# Recognition of a SnoaL-like domain by a helical minibinder

The target was a SnoaL-like domain-containing protein from Rachicladosporium: MPTAQAFVHDGNWDGETDGNQAMKFMGNYTRNYVDNRDFMKADAKIFDKWHTKDFVFQKSDGTRTSGADDTTKALQEVYAIFSGGHKHRPTSLACWEEKDGSITMFGHAKVYVGFEGHDKTITDDDGDKWNAVMEGGFRFWYVKDGSGVDGIKIKETRIYADPMPAIGYALKNGILSPKDLGLA

The starting design was a minibinder of 63 residues: SLSVDEILDILLRAIIYLPNEGDTEGAKKVWYQMVDYAKDNPDKLKKAIEKYRDNLKELLKEV

Predicted structure:
Amino acid sequence: MPTAQAFVHDGNWDGETDGNQAMKFMGNYTRNYVDNRDFMKADAKIFDKWHTKDFVFQKSDGTRTSGADDTTKALQEVYAIFSGGHKHRPTSLACWEEKDGSITMFGHAKVYVGFEGHDKTITDDDGDKWNAVMEGGFRFWYVKDGSGVDGIKIKETRIYADPMPAIGYALKNGILSPKDLGLA
Amino acid sequence: SLSVDEILDILLRAIIYLPNEGDTEGAKKVWYQMVDYAKDNPDKLKKAIEKYRDNLKELLKEV
């Protein structure tokens, strides 16, 4: 059961979010694990820094993985096609502490993606160029853990996103073929 | 792994999506990819197209 108080933030990570434990954690996680592609290293020590041992990852199609090996493979598969990189930018965030001390977070973000060798016509608010942008919702559950970054770890992530802006771009430009979709 | 039916569904969703962004030429490219991909599965292609008939009627009119 949540407390009556939530931390609500509009916009990107900033000094305001640095004052909230879970928001600060997620800003660091987004920059240093997700957008820097640390999951490509497939290193259990890196995984354990951020996640509980039995971490659950749910993709937007409802499929789920548990634990470091399966989740790392799933993340690598999701992001492998974006040869030009990716960047997650939050637009609206809320988190609250539960009665048992765990933390729940919900938000909306833009996900900018790049494909090497293709003209980039989308500019983000940092001036960086991209090929497509997706939007989606996400939920995170955290547990208190003194061994974790900022004293917490992520227990579960659920992503709710429409991938069509990226998939459509990739299909029309021959980056993906229908056959490539079937190899998953 | 995805089935033929699941792949056709993704392709048709992309075909419908691209014109909404003003990219009808991109939609045509994905359409030709879909037809080629499904050339050995004509009944599955027909069923998939029928599922999205209302969404496709403006695109089919222009083709």

The site was a largely nonpolar patch on two helical stretches of the target. One presented M164, P165, I167, G168, L171 and K172, and the other P178, K179, L181 and G182, with L176, S177 and A184 in adjoining loops. The binder faced it with I7, I10, L11, R13, Y17 and L18 from helix 1 and V30, Q33 and Y37 from helix 2, while its loop residue D23 formed a salt bridge with target K172.

All structures and outcomes here were computed predictions, and none was confirmed by experiment. Each mutant was made by substituting residues of the current lead, the best binder design up to that point, and was compared with it.

1. L11V+Y37F was predicted to strengthen binding and became the current lead. In helix 1, the shorter V11 kept its contact with target P178 but no longer reached L171. In helix 2, F37 lay against target K179 as well as P178, and binder I10 gained contact with target I167. Removing the tyrosine hydroxyl may have suited the ring to these hydrocarbon surfaces, although neither substitution was tested alone.

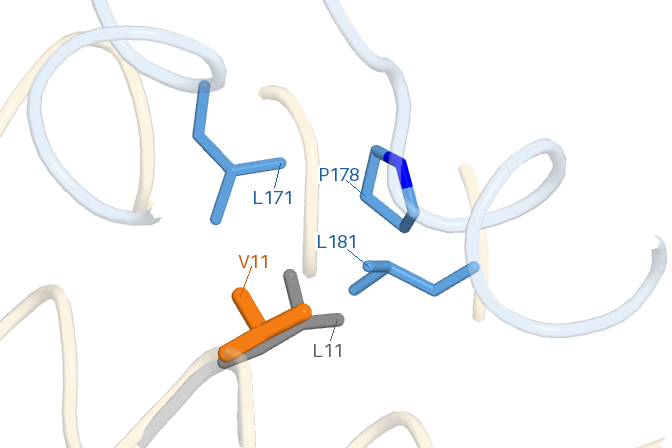
L11V is shown with target L171, P178 and L181, with the old side chain in gray, the new one in orange and target residues in blue. These views use one predicted model apiece and draw its polar contacts as dashes; the text follows the consensus of the predictions, so the two can differ.

2. I7K+I10V+L18N ranked far lower and could not be placed reliably on the target. In the lead, I7 had touched target P178, L181 and G182, I10 had met I167 and L181, and L18 had covered G168 and K172. Introducing a charge and an amide into this hydrophobic stripe of helix 1, while trimming its middle, probably removed too much nonpolar surface.

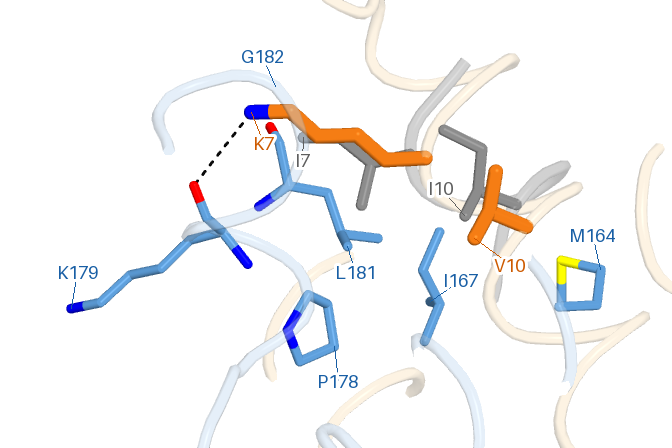
I7K and I10V are shown with target M164, I167, P178, K179, L181 and G182.

3. G26S+I49K was expected to be a weaker binder. G26, in helix 2, had only grazed target K172, whereas serine pressed against it. Binder K29 gained a hydrogen bond to that lysine's backbone and binder L2 met target L181, but D23 lost its packing against K172 and Q33 its hydrogen bond to the backbone of target L171. Position 49, in helix 3, made no lasting target contact with either side chain.

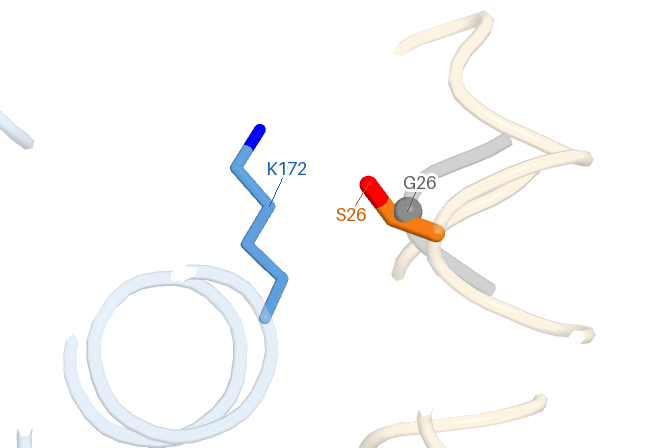
G26S is shown beside target K172.

4. G26S+E50R was predicted to destabilize the complex. S26 again met target K172, with the same gain at binder K29 and the same losses at D23 and Q33, while position 50 in helix 3 stayed off the interface. The recurrence with a different partner pointed to serine as the likely cause, perhaps through crowding around the target lysine.

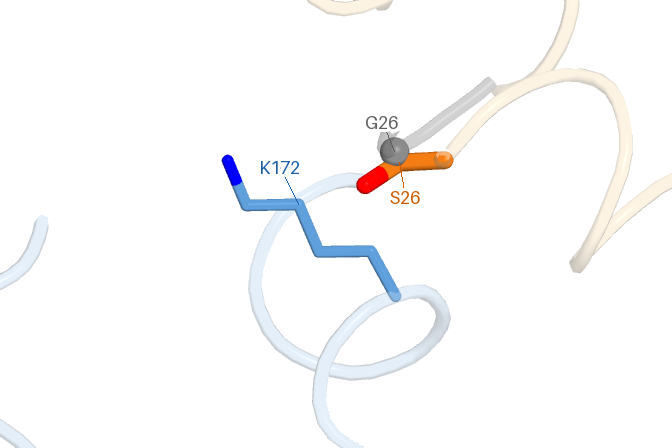
G26S is drawn with target K172.

5. Q33M+L59F ranked about level with the current lead and was not retained. Methionine gave up the glutamine's hydrogen bond to the backbone of target L171 and instead lay against L171 and S177, while still touching P178. Position 59 in helix 3 remained out of steady contact. The added packing may have roughly repaid the lost polar bond.

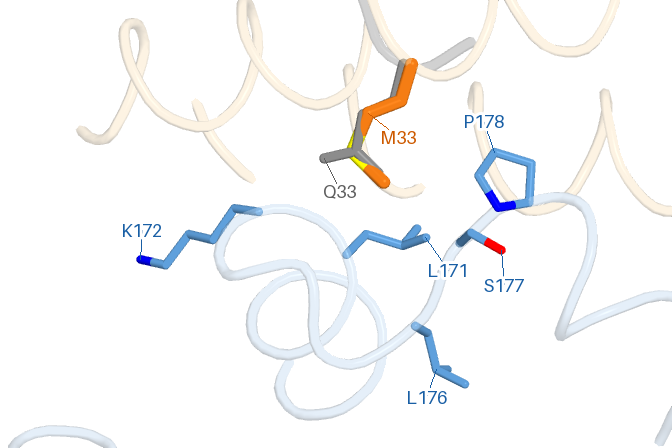
Q33M is shown with target L171, K172, L176, S177 and P178.

6. I7V+Q33M+K57E was expected to be a stronger binder and was carried forward. V7 kept target P178 and L181 but released G182, which now formed a backbone-to-backbone hydrogen bond with binder L2. M33 again traded a hydrogen bond for packing, touching target L171 and P178, and position 57 in helix 3 had no steady partner on the target. Since Q33M had brought no net gain in mutant 5, the smaller valine may have helped by letting the backbones approach, though an indirect effect of E57 remained possible.

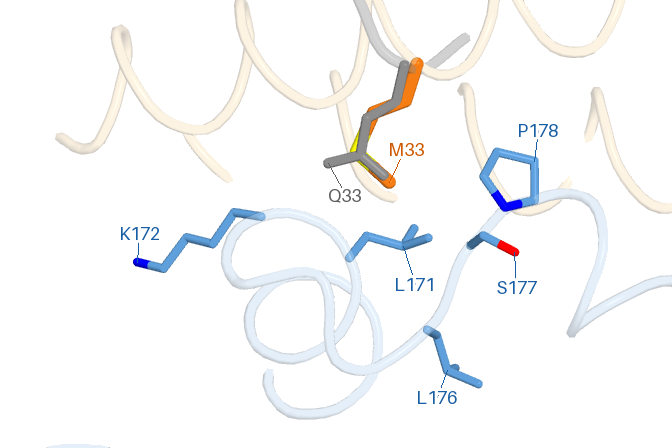
Q33M is drawn among target L171, K172, L176, S177 and P178.

7. I10W+K29E was predicted to weaken binding. Where I10 had touched target I167, tryptophan spread over P163, M164 and I167, and binder R13 gained a salt bridge to target D162. E29 lost the slight contact that K29 had made with target K172. The broader interface did not explain the decline, which might have reflected an awkward fit of the indole or the charge reversal in helix 2.

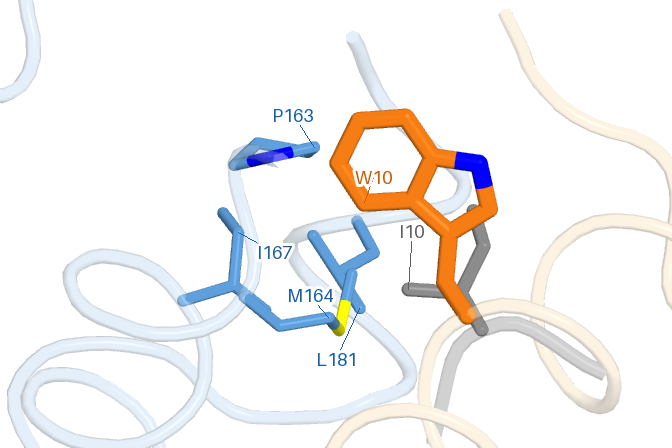
I10W is shown with target P163, M164, I167 and L181.

8. Y17F+L18E was expected to hurt binding severely. Y17 had rested on target M164 and P165, but F17 held no stable contact. E18 left the leucine's place over target G168 and K172 for M164 and P165, and despite a backbone hydrogen bond with K172 it lay near the like charge of D162. The binder also lost its L2 hydrogen bond to target G182 and its M33 contact with L171. A carboxylate at a nonpolar position had plausibly shifted the interface, though the missing hydroxyl could have contributed.

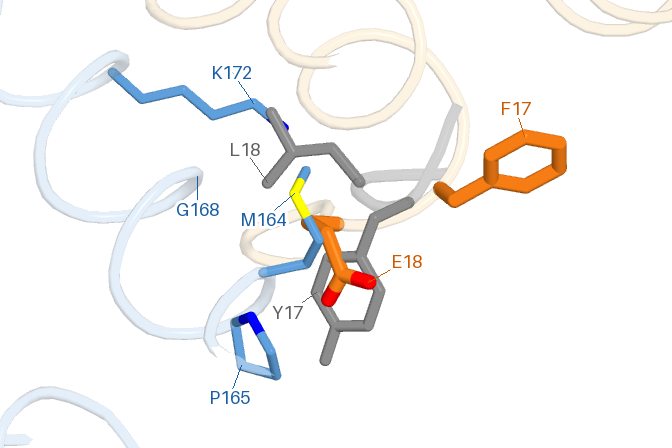
L18E and Y17F are shown with target M164, P165, G168 and K172.

9. G26A+D54P ranked lower than the current lead. Like serine before it, alanine sat against target K172, consistent with even a small side chain being unwelcome at position 26. Position 54 did not engage the target before or after, but proline could have disturbed helix 3, so the cause remained ambiguous.

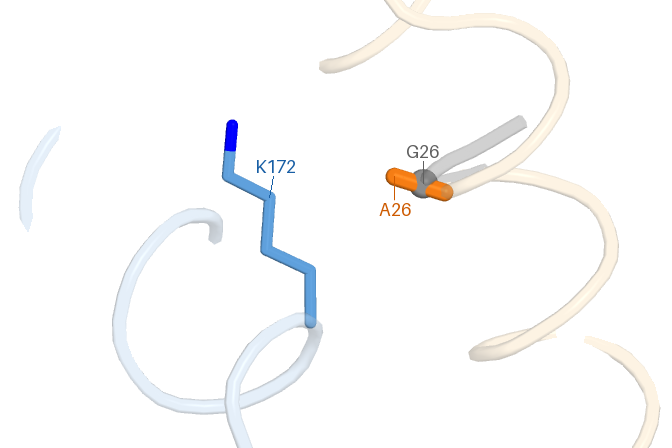
G26A is shown beside target K172.

10. P19L+W31Y was predicted to stabilize the complex and became the current lead. Neither position made steady contact with the target in either form, so the contacts offered no explanation. Replacing proline may have regularized helix 1 next to Y17 and L18, or tyrosine in helix 2 may have improved the binder's internal packing.

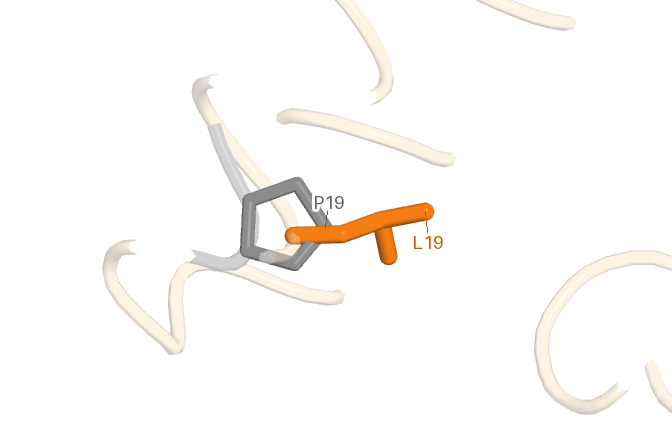
P19L is shown with no target residue near enough to be drawn.

11. L2Y+I10F+K29G was expected to bind more weakly. Y2, in the N-terminal loop, preserved the backbone hydrogen bond to target G182. F10 reached target M164 and L181 in addition to I167, and binder M33 gained target S177, while G29 lost the light touch on K172. As in mutant 7, an aromatic residue at position 10 made more contacts in a lower-ranked design. Both mutants also replaced K29, however, and glycine could have loosened helix 2.

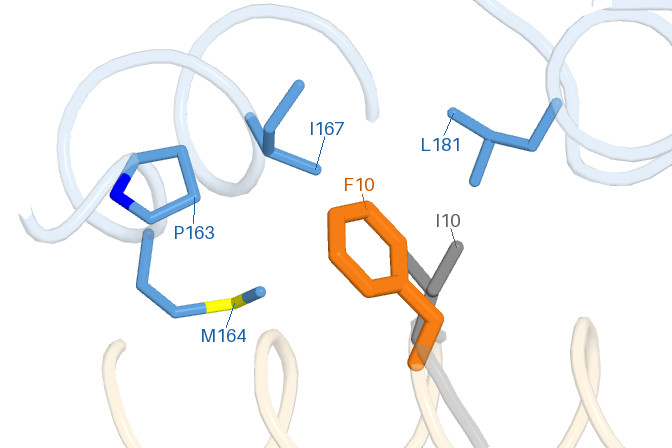
I10F is shown with target P163, M164, I167 and L181.

12. R13Y+L18R+K29E was predicted to weaken binding greatly, and no dependable bound arrangement emerged. In the lead, R13 had leaned on target M164, L18 had covered G168 and K172, and K29 had brushed K172. Arginine at position 18 would have brought a positive charge beside that lysine, a plausible liability, although the other substitutions could have shared the cost.

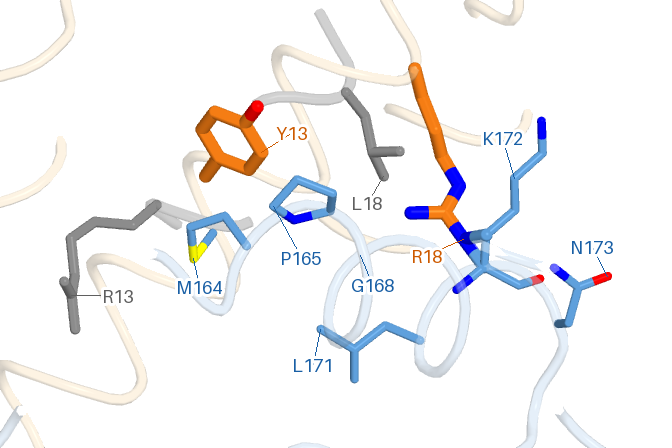
L18R and R13Y are shown with target M164, P165, G168, L171, K172 and N173.

13. V30T+F37L ranked far lower. In helix 2, T30 kept target L171 but lost the valine's contact with K172. L37 retained target P178 and K179 and added L183 and A184. Binder V7 and L8 also met target L183, and V7 touched G182, but the hydrogen bond between binder L2 and G182 disappeared. A hydroxyl in a nonpolar contact and a rearrangement around the target's C-terminus may have outweighed the new packing.

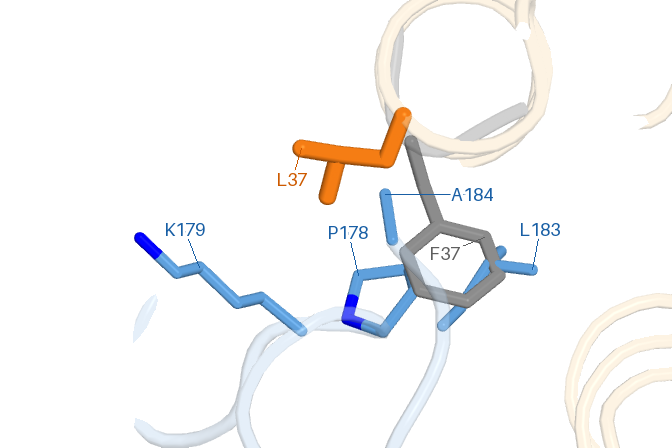
F37L is shown with target P178, K179, L183 and A184.

14. A14G+L18R+M34L was predicted to destabilize the complex markedly, leaving the binder's position uncertain. A14, in helix 1, had lightly touched target M164, I167, G168 and L171, and M34, in helix 2, had just reached P178. The repeat of the result in mutant 12 added to the suspicion against R18, though glycine could also have weakened helix 1.

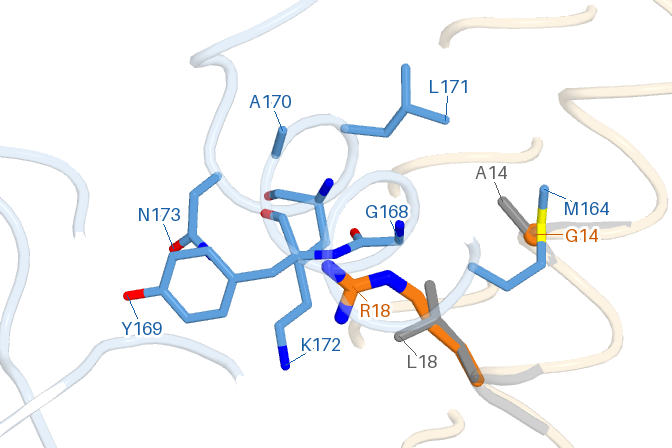
L18R and A14G are overlaid on the earlier design's pose, with target M164, G168, Y169, A170, L171, K172 and N173.

15. S1T+V30W was expected to be a much weaker binder and gave no trustworthy model of the complex. The terminal S1 had only skimmed target G182 and A184, whereas V30 had been seated against L171 and K172. The likelier cause was therefore tryptophan, which was probably too large for the space that valine had filled.

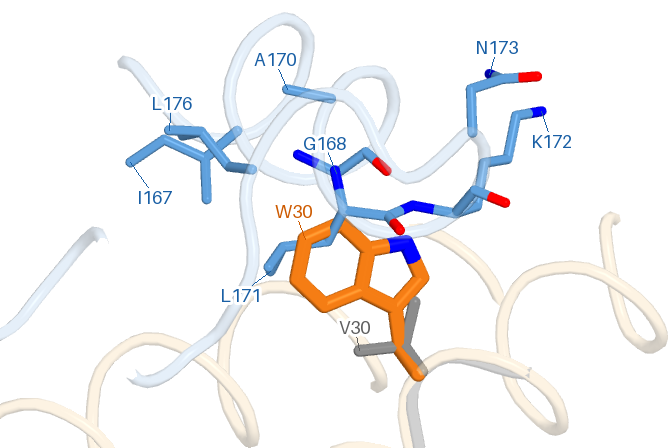
V30W is overlaid on the earlier design's pose, with target I167, G168, A170, L171, K172, N173 and L176.

The best design was mutant 10, which ranked far above the start and carried I7V+L11V+P19L+W31Y+Q33M+Y37F+K57E: SLSVDEVLDIVLRAIIYLLNEGDTEGAKKVYYMMVDFAKDNPDKLKKAIEKYRDNLEELLKEV

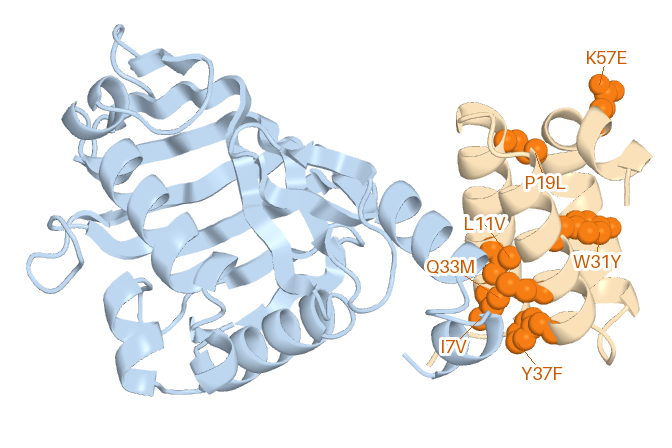
The final complex is shown with the target in pale blue, the binder in pale orange and the side chains that differ from the start as orange spheres.

The predictions favored a closely fitted, mostly nonpolar face on binder helices 1 and 2. In the confidently modelled final interface, V7, V11, M33 and F37 gathered around target P178, combining small branched side chains with a flexible thioether and an aromatic ring. On the other target helix, binder I10 met I167, R13 and Y17 rested on M164, L18 covered G168 and K172, and V30 spanned L171 and K172. Two polar links completed the face: the salt bridge from binder D23 to target K172 and the backbone hydrogen bond from binder L2 to target G182.

Because substitutions always came in groups, the preferences at single binder positions remained inferences. The predictions favored leucine at 18, glycine at 26, a compact nonpolar residue at 30 and isoleucine at 10, with K29 retained. They disfavored charged or polar replacements at 7, 18 and 30, aromatic bulk at 10 and 30, and added side chains at 26. On this target, a good match of size and polarity appeared to matter more than additional contacts.